Reshaping a minibinder for ribosomal protein eS6

Our target is the small ribosomal subunit protein eS6 from Candidatus Diapherotrites archaeon.

Target sequence: MNIIVSDPKTRKAHVKAVDTMPYQGMKLGQEVDLSEIGLDGYKGIITGGSDKTGTPMRVNFPGTGRKKLLIYPGVGFRDGEKGERKKRPLRGNVIANDIHQLNIKVTHAGSKSLDELLPAQPKEKKESKK

Starting binder: GNYNPENMWSIIRDGRPIYVANTSSEYMLEYQIDGVERMIRAVRESGDYSPAAKRRHDDLMIRRNVLHTFLGERQAQ

Backbone model:
Amino acid sequence: MNIIVSDPKTRKAHVKAVDTMPYQGMKLGQEVDLSEIGLDGYKGIITGGSDKTGTPMRVNFPGTGRKKLLIYPGVGFRDGEKGERKKRPLRGNVIANDIHQLNIKVTHAGSKSLDELLPAQPKEKKESKK
Amino acid sequence: GNYNPENMWSIIRDGRPIYVANTSSEYMLEYQIDGVERMIRAVRESGDYSPAAKRRHDDLMIRRNVLHTFLGERQAQ
């Protein structure tokens, strides 16, 4: 399971692996304190996620269920084009145990950078034989 | 001009970045998602369950999730 912490100021998305998905019962659009995932002083908005099958969450779909919904890609520009509507599987907006990917956009930064708090595990020492 | 239609993001996981473009167009974001979905299907159908293949699948799933988040933000505007 992954939490993806996105920072628009740096255009970096930091991946944190977790054993259990936090914020259960919360929904897309909520602001949350990131201290629960080790990012003291940080706050962010839950902006997206997907379940274990890769089905994306939708903010306007309440609950934890999955449904195929008929939606228009680019609906504002494509009036009158038959077949532009597609049934796509969507997952509801509430976080539960089936959510395997969660995206949180930083809204308030703490004192330490995300590069410091969520460092990539260095691989350089494993390559030292040549 | 000074117009920038491709905004490159880095996904930081374990020392090698995964790059995605946060394009201004919804259909270009969906085009990227479709490409990532084809790559995910290829990995799943390969029969390769090695650690490298599992990592590639996980990286693709992360990349797909980020692209869907960008698309959702465009659709909310």

Every structure and outcome here is a computer prediction, and none has been tested in the laboratory.

1. We begin with two replacements, E26W and I62Y. Glu26, on the binder's first helix, has no lasting contact with the target, while Ile62, on its second helix, rests against target Asn2, Ile4 and Val15. The pair is predicted to weaken binding greatly, so the starting binder remains our working design. The mutant cannot be placed reliably on the target. Tyrosine may be too bulky for this patch, but the tryptophan could share the blame.

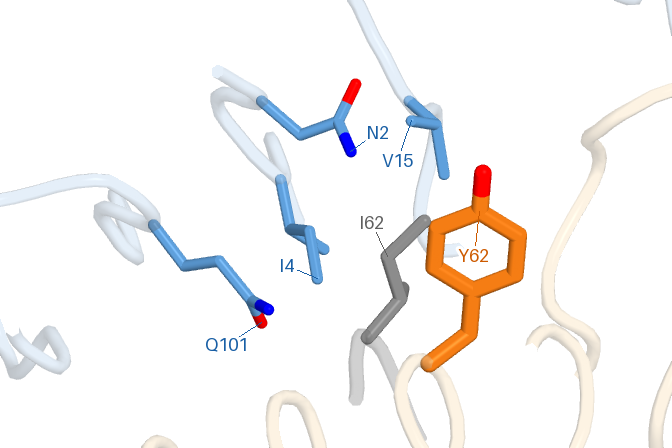
I62Y beside target Asn2, Ile4, Val15 and Gln101, with the old side chain gray, the new one orange and target residues blue. Each close-up shows one of several predicted models, with close polar atoms joined by dashes; a bond that most other predictions lack is treated as absent in the text.

2. Next, D58E lengthens an acidic side chain on the second helix, where Asp58 forms a hydrogen bond to target Asn2. Predicted binding hardly changes, and we keep the aspartate. Glu58 only grazes Asn2, which suggests that this particular bond is dispensable.

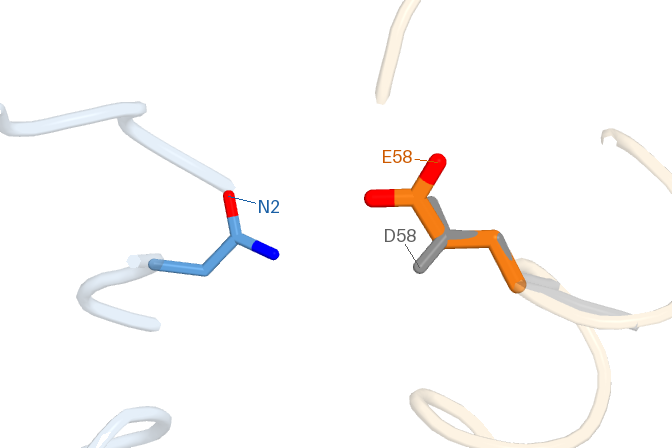
D58E near target Asn2, with the old binder superimposed on the new pose.

3. Now take I62M alone, exchanging the isoleucine that lies against target Asn2, Ile4 and Val15 for another hydrophobic residue. The predicted loss is large, and Ile62 stays. No trustworthy arrangement of the complex emerges. Being hydrophobic is apparently insufficient here: the long, flexible methionine probably cannot reproduce the fit of a compact, branched side chain.

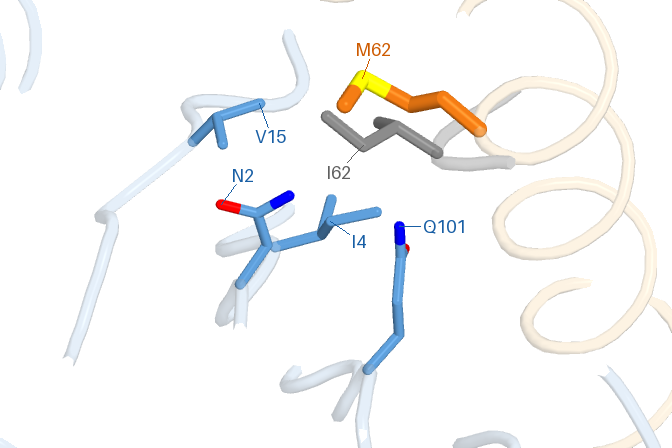
I62M with target Asn2, Ile4, Val15 and Gln101.

4. Further along the second helix, we combine N65S and H68F. Asn65 sits against target Ile4 and Gln101, and His68 against target Pro56. The modelled interface improves, and this mutant becomes the working design. Ser65 lightly brushes target Ile4, Ser50, Gln101 and Asn103, while Phe68 keeps Pro56 and also reaches target Arg88. Binder Thr69 loses touch with target Thr47. A nonpolar ring may suit the proline better, and serine may relieve crowding, but we cannot credit either replacement separately.

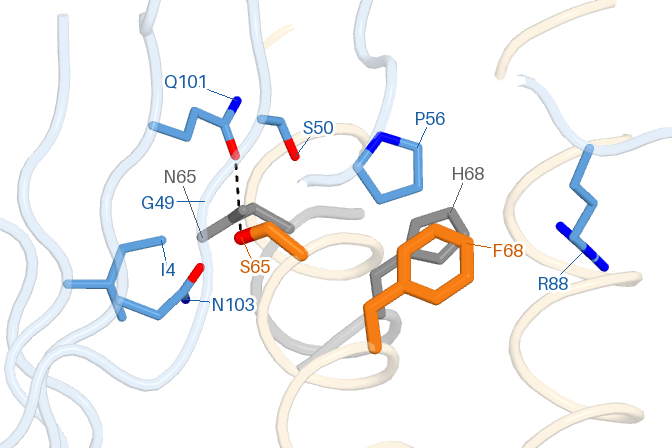
N65S and H68F among target Ile4, Ser50, Pro56, Arg88, Gln101 and Asn103.

5. R56L and G72A alter two positions on the second helix where neither old residue consistently meets the target. By the score it is a tie, so the pair is set aside. Leu56 and Ala72 also stay out of contact. Elsewhere, binder Asp34 gains packing and a salt bridge with target Arg78, while binder Glu30 loses its bridge to target Arg88, perhaps an even trade.

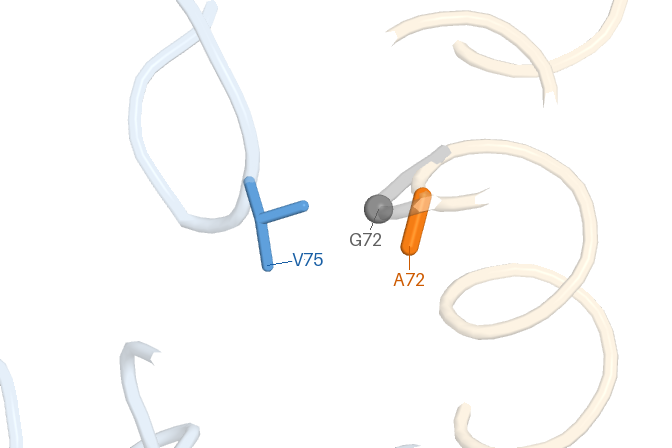
G72A with target Val75.

6. On the first helix, M39R puts a positive charge in place of a methionine that has no regular target partner. We see neither a predicted gain nor a loss, and retain Met39. The arginine finds no partner either, which probably explains the indifference.

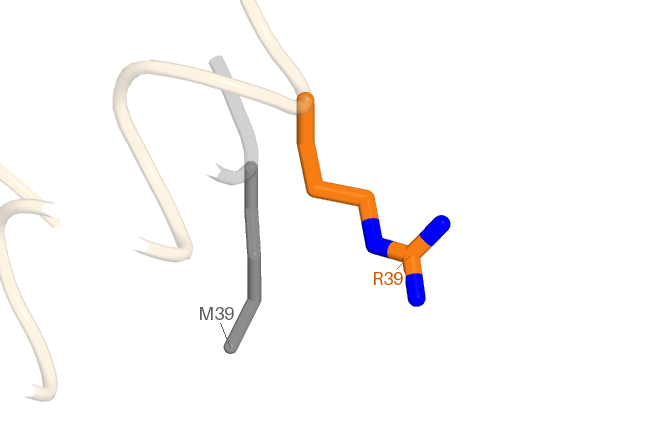
M39R, with no target residue near enough to draw.

7. What about G72A by itself? Gly72, remember, does not engage the target. This replacement is predicted to strengthen binding, and it joins the working design. Ala72 makes no persistent contact of its own, though binder Met61 now settles against target Gly54. Alanine favors a helix more than glycine does, so it may steady the second helix. The comparison also suggests that R56L cancels this benefit in mutant 5.

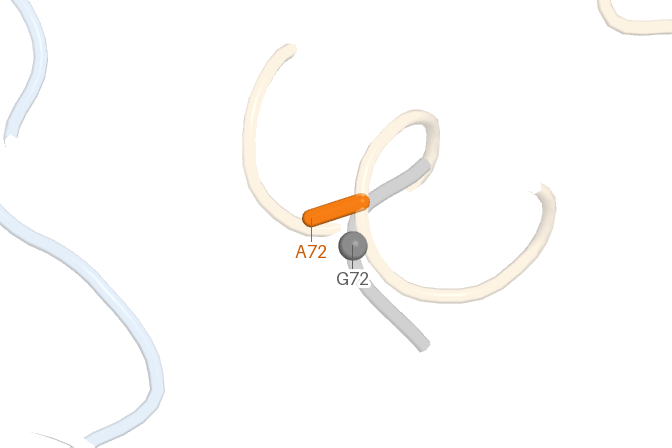
G72A, with no target residue within drawing distance.

8. With I62H, we offer a polar ring to target Asn2, Ile4 and Val15, the neighbors of binder Ile62. This mutant is expected to be a much weaker binder, and we discard it. His62 still meets Asn2 and Val15 but loses Ile4. Hydrogen bonds from binder Arg44 to the target's Thr53 backbone and from binder Asp58 to Asn2 disappear, as does binder Met61's contact with target Gly54. Binder Tyr27 picks up target Gly74. A poor fit at one hydrophobic spot seems to disturb much of the interface.

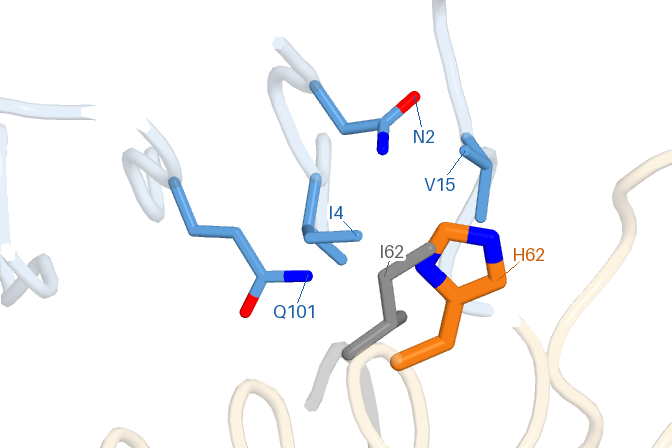
I62H with target Asn2, Ile4, Val15 and Gln101.

9. Here we shorten two side chains, with E37D and I62A. In the working design, Glu37 on the first helix forms salt bridges with target Lys86 and Arg88, and Ile62 covers target Asn2, Ile4 and Val15. The modelled interface deteriorates sharply, so neither replacement is kept. Asp37 falls out of contact, and Ala62 merely skims target Ile4 and Gln101. Binder Asp58 loses its bond to Asn2, while binder Glu6 gains contact with target Arg11. Alanine probably leaves the patch underfilled, although the missing salt bridges may matter too.

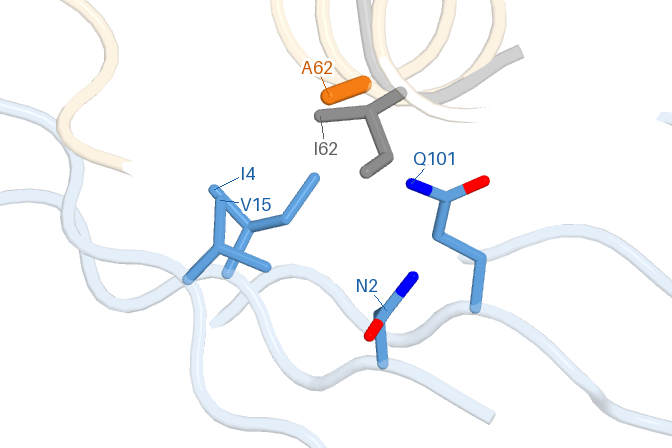
I62A with target Asn2, Ile4, Val15 and Gln101.

10. Near the end of the second helix, E73Q removes the charge from a glutamate that pairs with target Lys105. Binding is predicted to stay much the same, and Glu73 remains. Gln73 holds no stable contact, so the salt bridge appears to contribute little, as is common for ion pairs exposed to water.

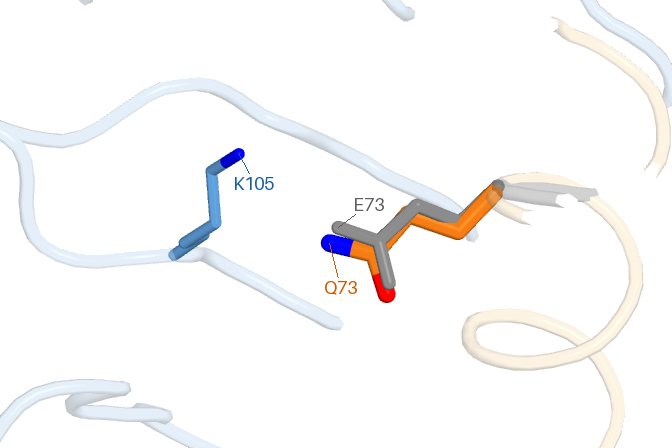
E73Q with target Lys105.

11. M61D places a short acid on the second helix, where methionine leans on target Gly54. The mutant is level with the working design by the score and is not adopted. Asp61 just reaches target Gln101. Binder Arg44 and Arg64 lose their hydrogen bonds to the target backbone at Thr53 and Gly54, though Arg64 now nestles against Gly54. This target loop seems to accept several arrangements.

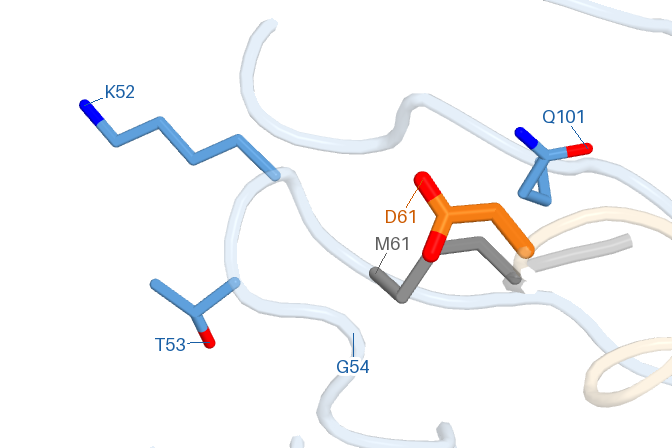
M61D with target Lys52, Thr53, Gly54 and Gln101.

12. Back on the first helix, D34S exchanges an aspartate, salt-bridged to target Lys86, for a small neutral residue. Expected binding is essentially unchanged, and we stay with Asp34. Ser34 has only a glancing contact with target Arg78, so here is another salt bridge the binder can apparently spare.

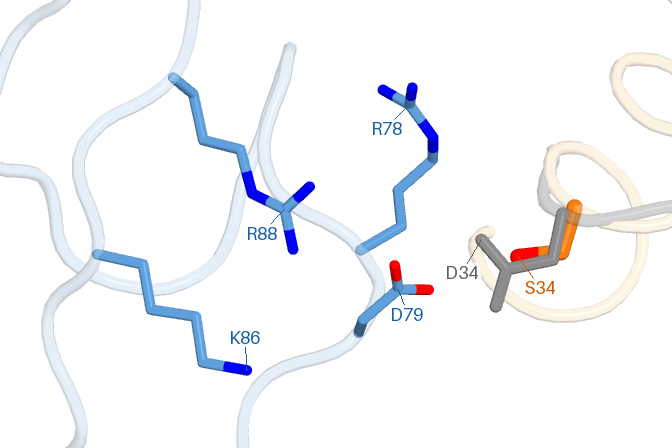
D34S with target Arg78, Asp79, Lys86 and Arg88.

13. F68Y adds a hydroxyl to the second-helix ring that lies against target Pro56 and Arg88. The result is a predicted loss, and Phe68 keeps its place. Tyr68 holds on to Pro56 but gives up Arg88, and binder Thr69 no longer rests against target Asn103. Making room for the polar hydroxyl may shift the ring and its neighbor.

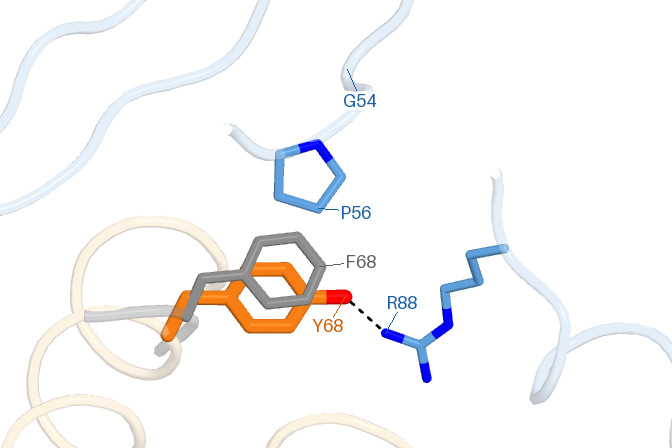
F68Y with target Gly54, Pro56 and Arg88.

14. We turn to the binder's first strand for I11W, where Ile11 has only faint contact with target Ala13 and Val15. This mutant is far inferior by the score, and we drop it. Its position on the target becomes uncertain, leaving no new contacts to interpret. The flanking binder residues, Ser10 and Ile12, pair their backbones with a target strand, so the large indole may disrupt that pairing or the binder's own fold.

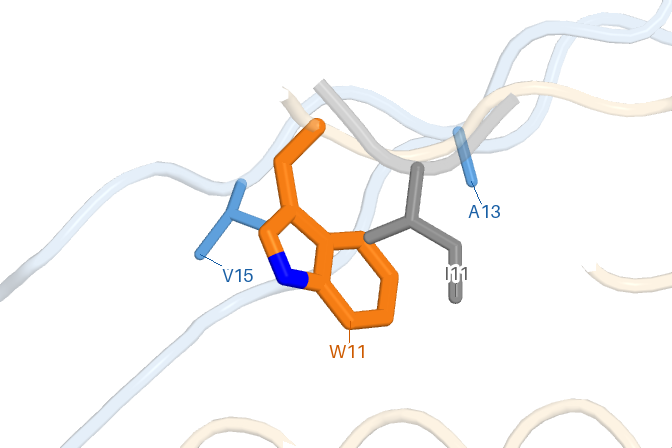
I11W near target Ala13 and Val15, with the mutant superimposed on the earlier design's pose.

15. On the second strand, Y19F takes the hydroxyl off a tyrosine that has no sustained contact with the target. The predicted gain is large, and we carry Phe19 into the working design. It too stays clear of the target. However, binder Val66 now meets target Ile4 and binder Thr69 forms a hydrogen bond to target Asn103, while binder Met61 leaves target Gly54. The effect looks indirect: perhaps phenylalanine fits better within the binder and helps position the second helix.

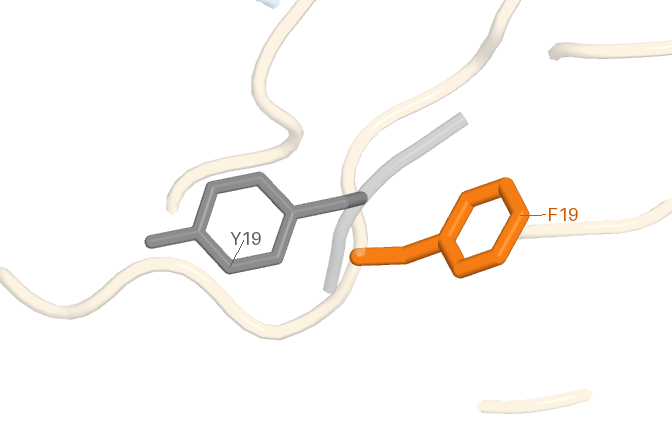
Y19F, with no target residue close enough to show.

16. E30K reverses a charge on the first helix, where Glu30 now only brushes target Phe77. The modelled interface is about as good as before, so Glu30 stays. Lys30 grazes target Gly74 and Val75, and binder Met61 regains target Gly54. Such marginal contacts probably leave little preference for either charge.

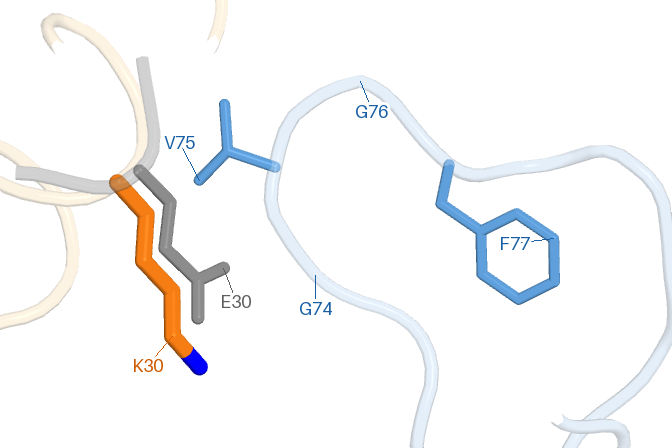
E30K with target Gly74, Val75, Gly76 and Phe77.

17. A turn along that helix, D34Y introduces an aromatic ring. In the current working design, Asp34 no longer has a dependable target partner. No real change in binding is predicted, and the replacement is left behind. Tyr34 does lie against target Asp79, and binder Met61 again meets target Gly54, but added contact at this apparent edge of the interface seems to buy little.

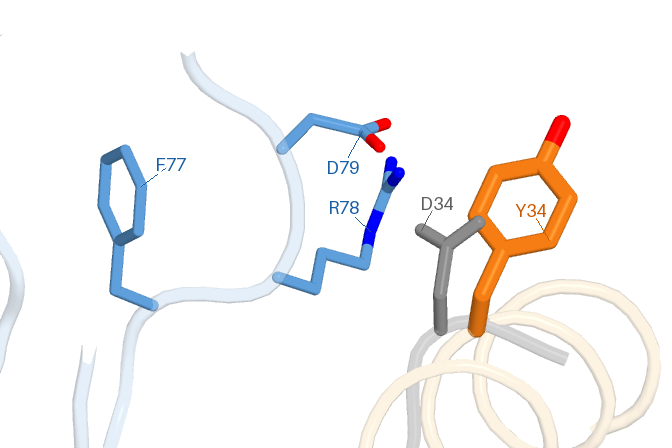
D34Y with target Phe77, Arg78 and Asp79.

18. D34N turns that same unengaged aspartate into its neutral amide. The score again shows a draw, leaving the working design as it is. Asn34 lightly meets target Lys86, and binder Met61 returns to target Gly54. Binder Glu37 gains a salt bridge with target Arg88, but binder Arg64 brings its positive charge near the same arginine, so attraction and repulsion may offset each other.

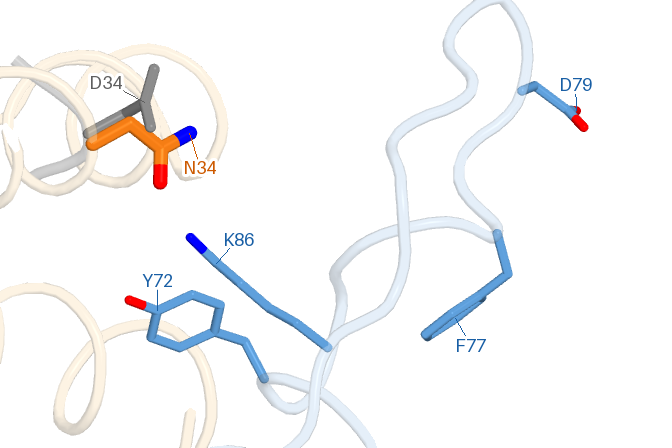
D34N with target Tyr72, Phe77, Asp79 and Lys86.

19. D58N makes the same chemical change on the second helix, at the aspartate that bonds to target Asn2. This mutant is expected to be a weaker binder, and we keep Asp58. Asn58 preserves the hydrogen bond, so the contacts do not explain the result. Recall that glutamate is tolerated here even without that bond. Together, these mutants suggest that the negative charge is what matters.

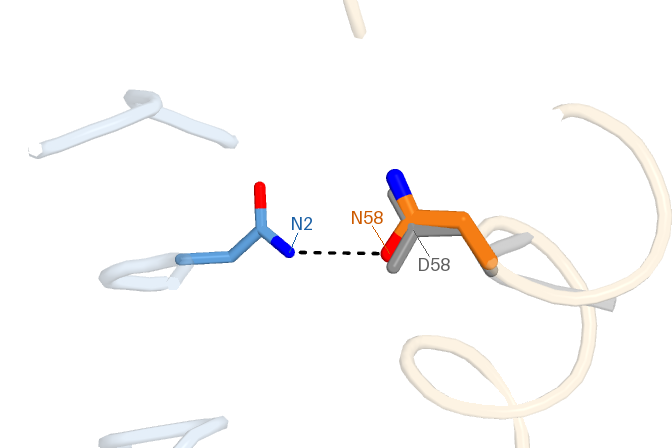
D58N with target Asn2.

The best design overall is therefore mutant 15, which carries Y19F, N65S, H68F and G72A. It is far superior to the starting binder by the score, and its interface is predicted with confidence.

Final binder: GNYNPENMWSIIRDGRPIFVANTSSEYMLEYQIDGVERMIRAVRESGDYSPAAKRRHDDLMIRRSVLFTFLAERQAQ

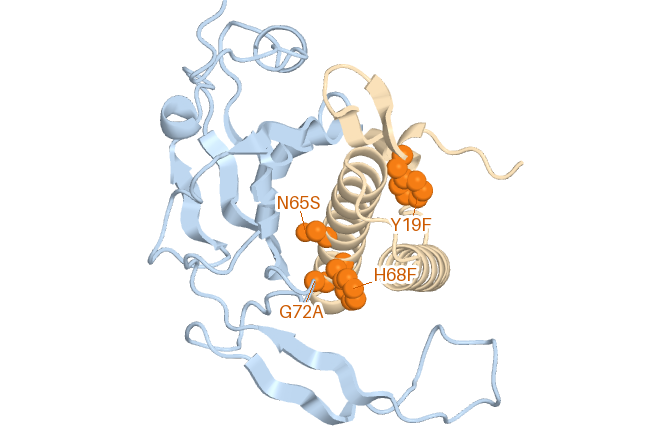
The whole final complex, with the target pale blue, the binder pale orange and side chains that differ from the start as orange spheres.

So what does this target want? The predictions favor a binder that presents a strand and a helix together. On the strand, binder Ser10 and Ile12 make backbone hydrogen bonds with target Arg11, Ala13 and Val15, while binder Trp9 covers the turn from target Ser6 to Lys12. These residues are never varied, so their importance is inferred from the structure, but tryptophan at binder position 11 is best avoided.

On the helix, the predictions favor a branched, hydrophobic isoleucine at 62, facing target Asn2, Ile4 and Val15. Methionine and histidine each bring large predicted losses there, as do the double mutants containing tyrosine or alanine. Binder position 58 prefers an acid to an amide, and 68 prefers phenylalanine to tyrosine against target Pro56. In the final model, binder Val66 adds hydrophobic contact with target Ile4, and the small hydroxyl side chains of binder Ser65 and Thr69 bond to target Asn103, although serine's own contribution is never isolated.

Adjusting charge at binder positions 30, 34, 39, 61 and 73 makes little computed difference. Away from direct contact, however, the predictions favor alanine at 72 and especially phenylalanine at 19, probably because they help the binder hold the shape that fits this surface.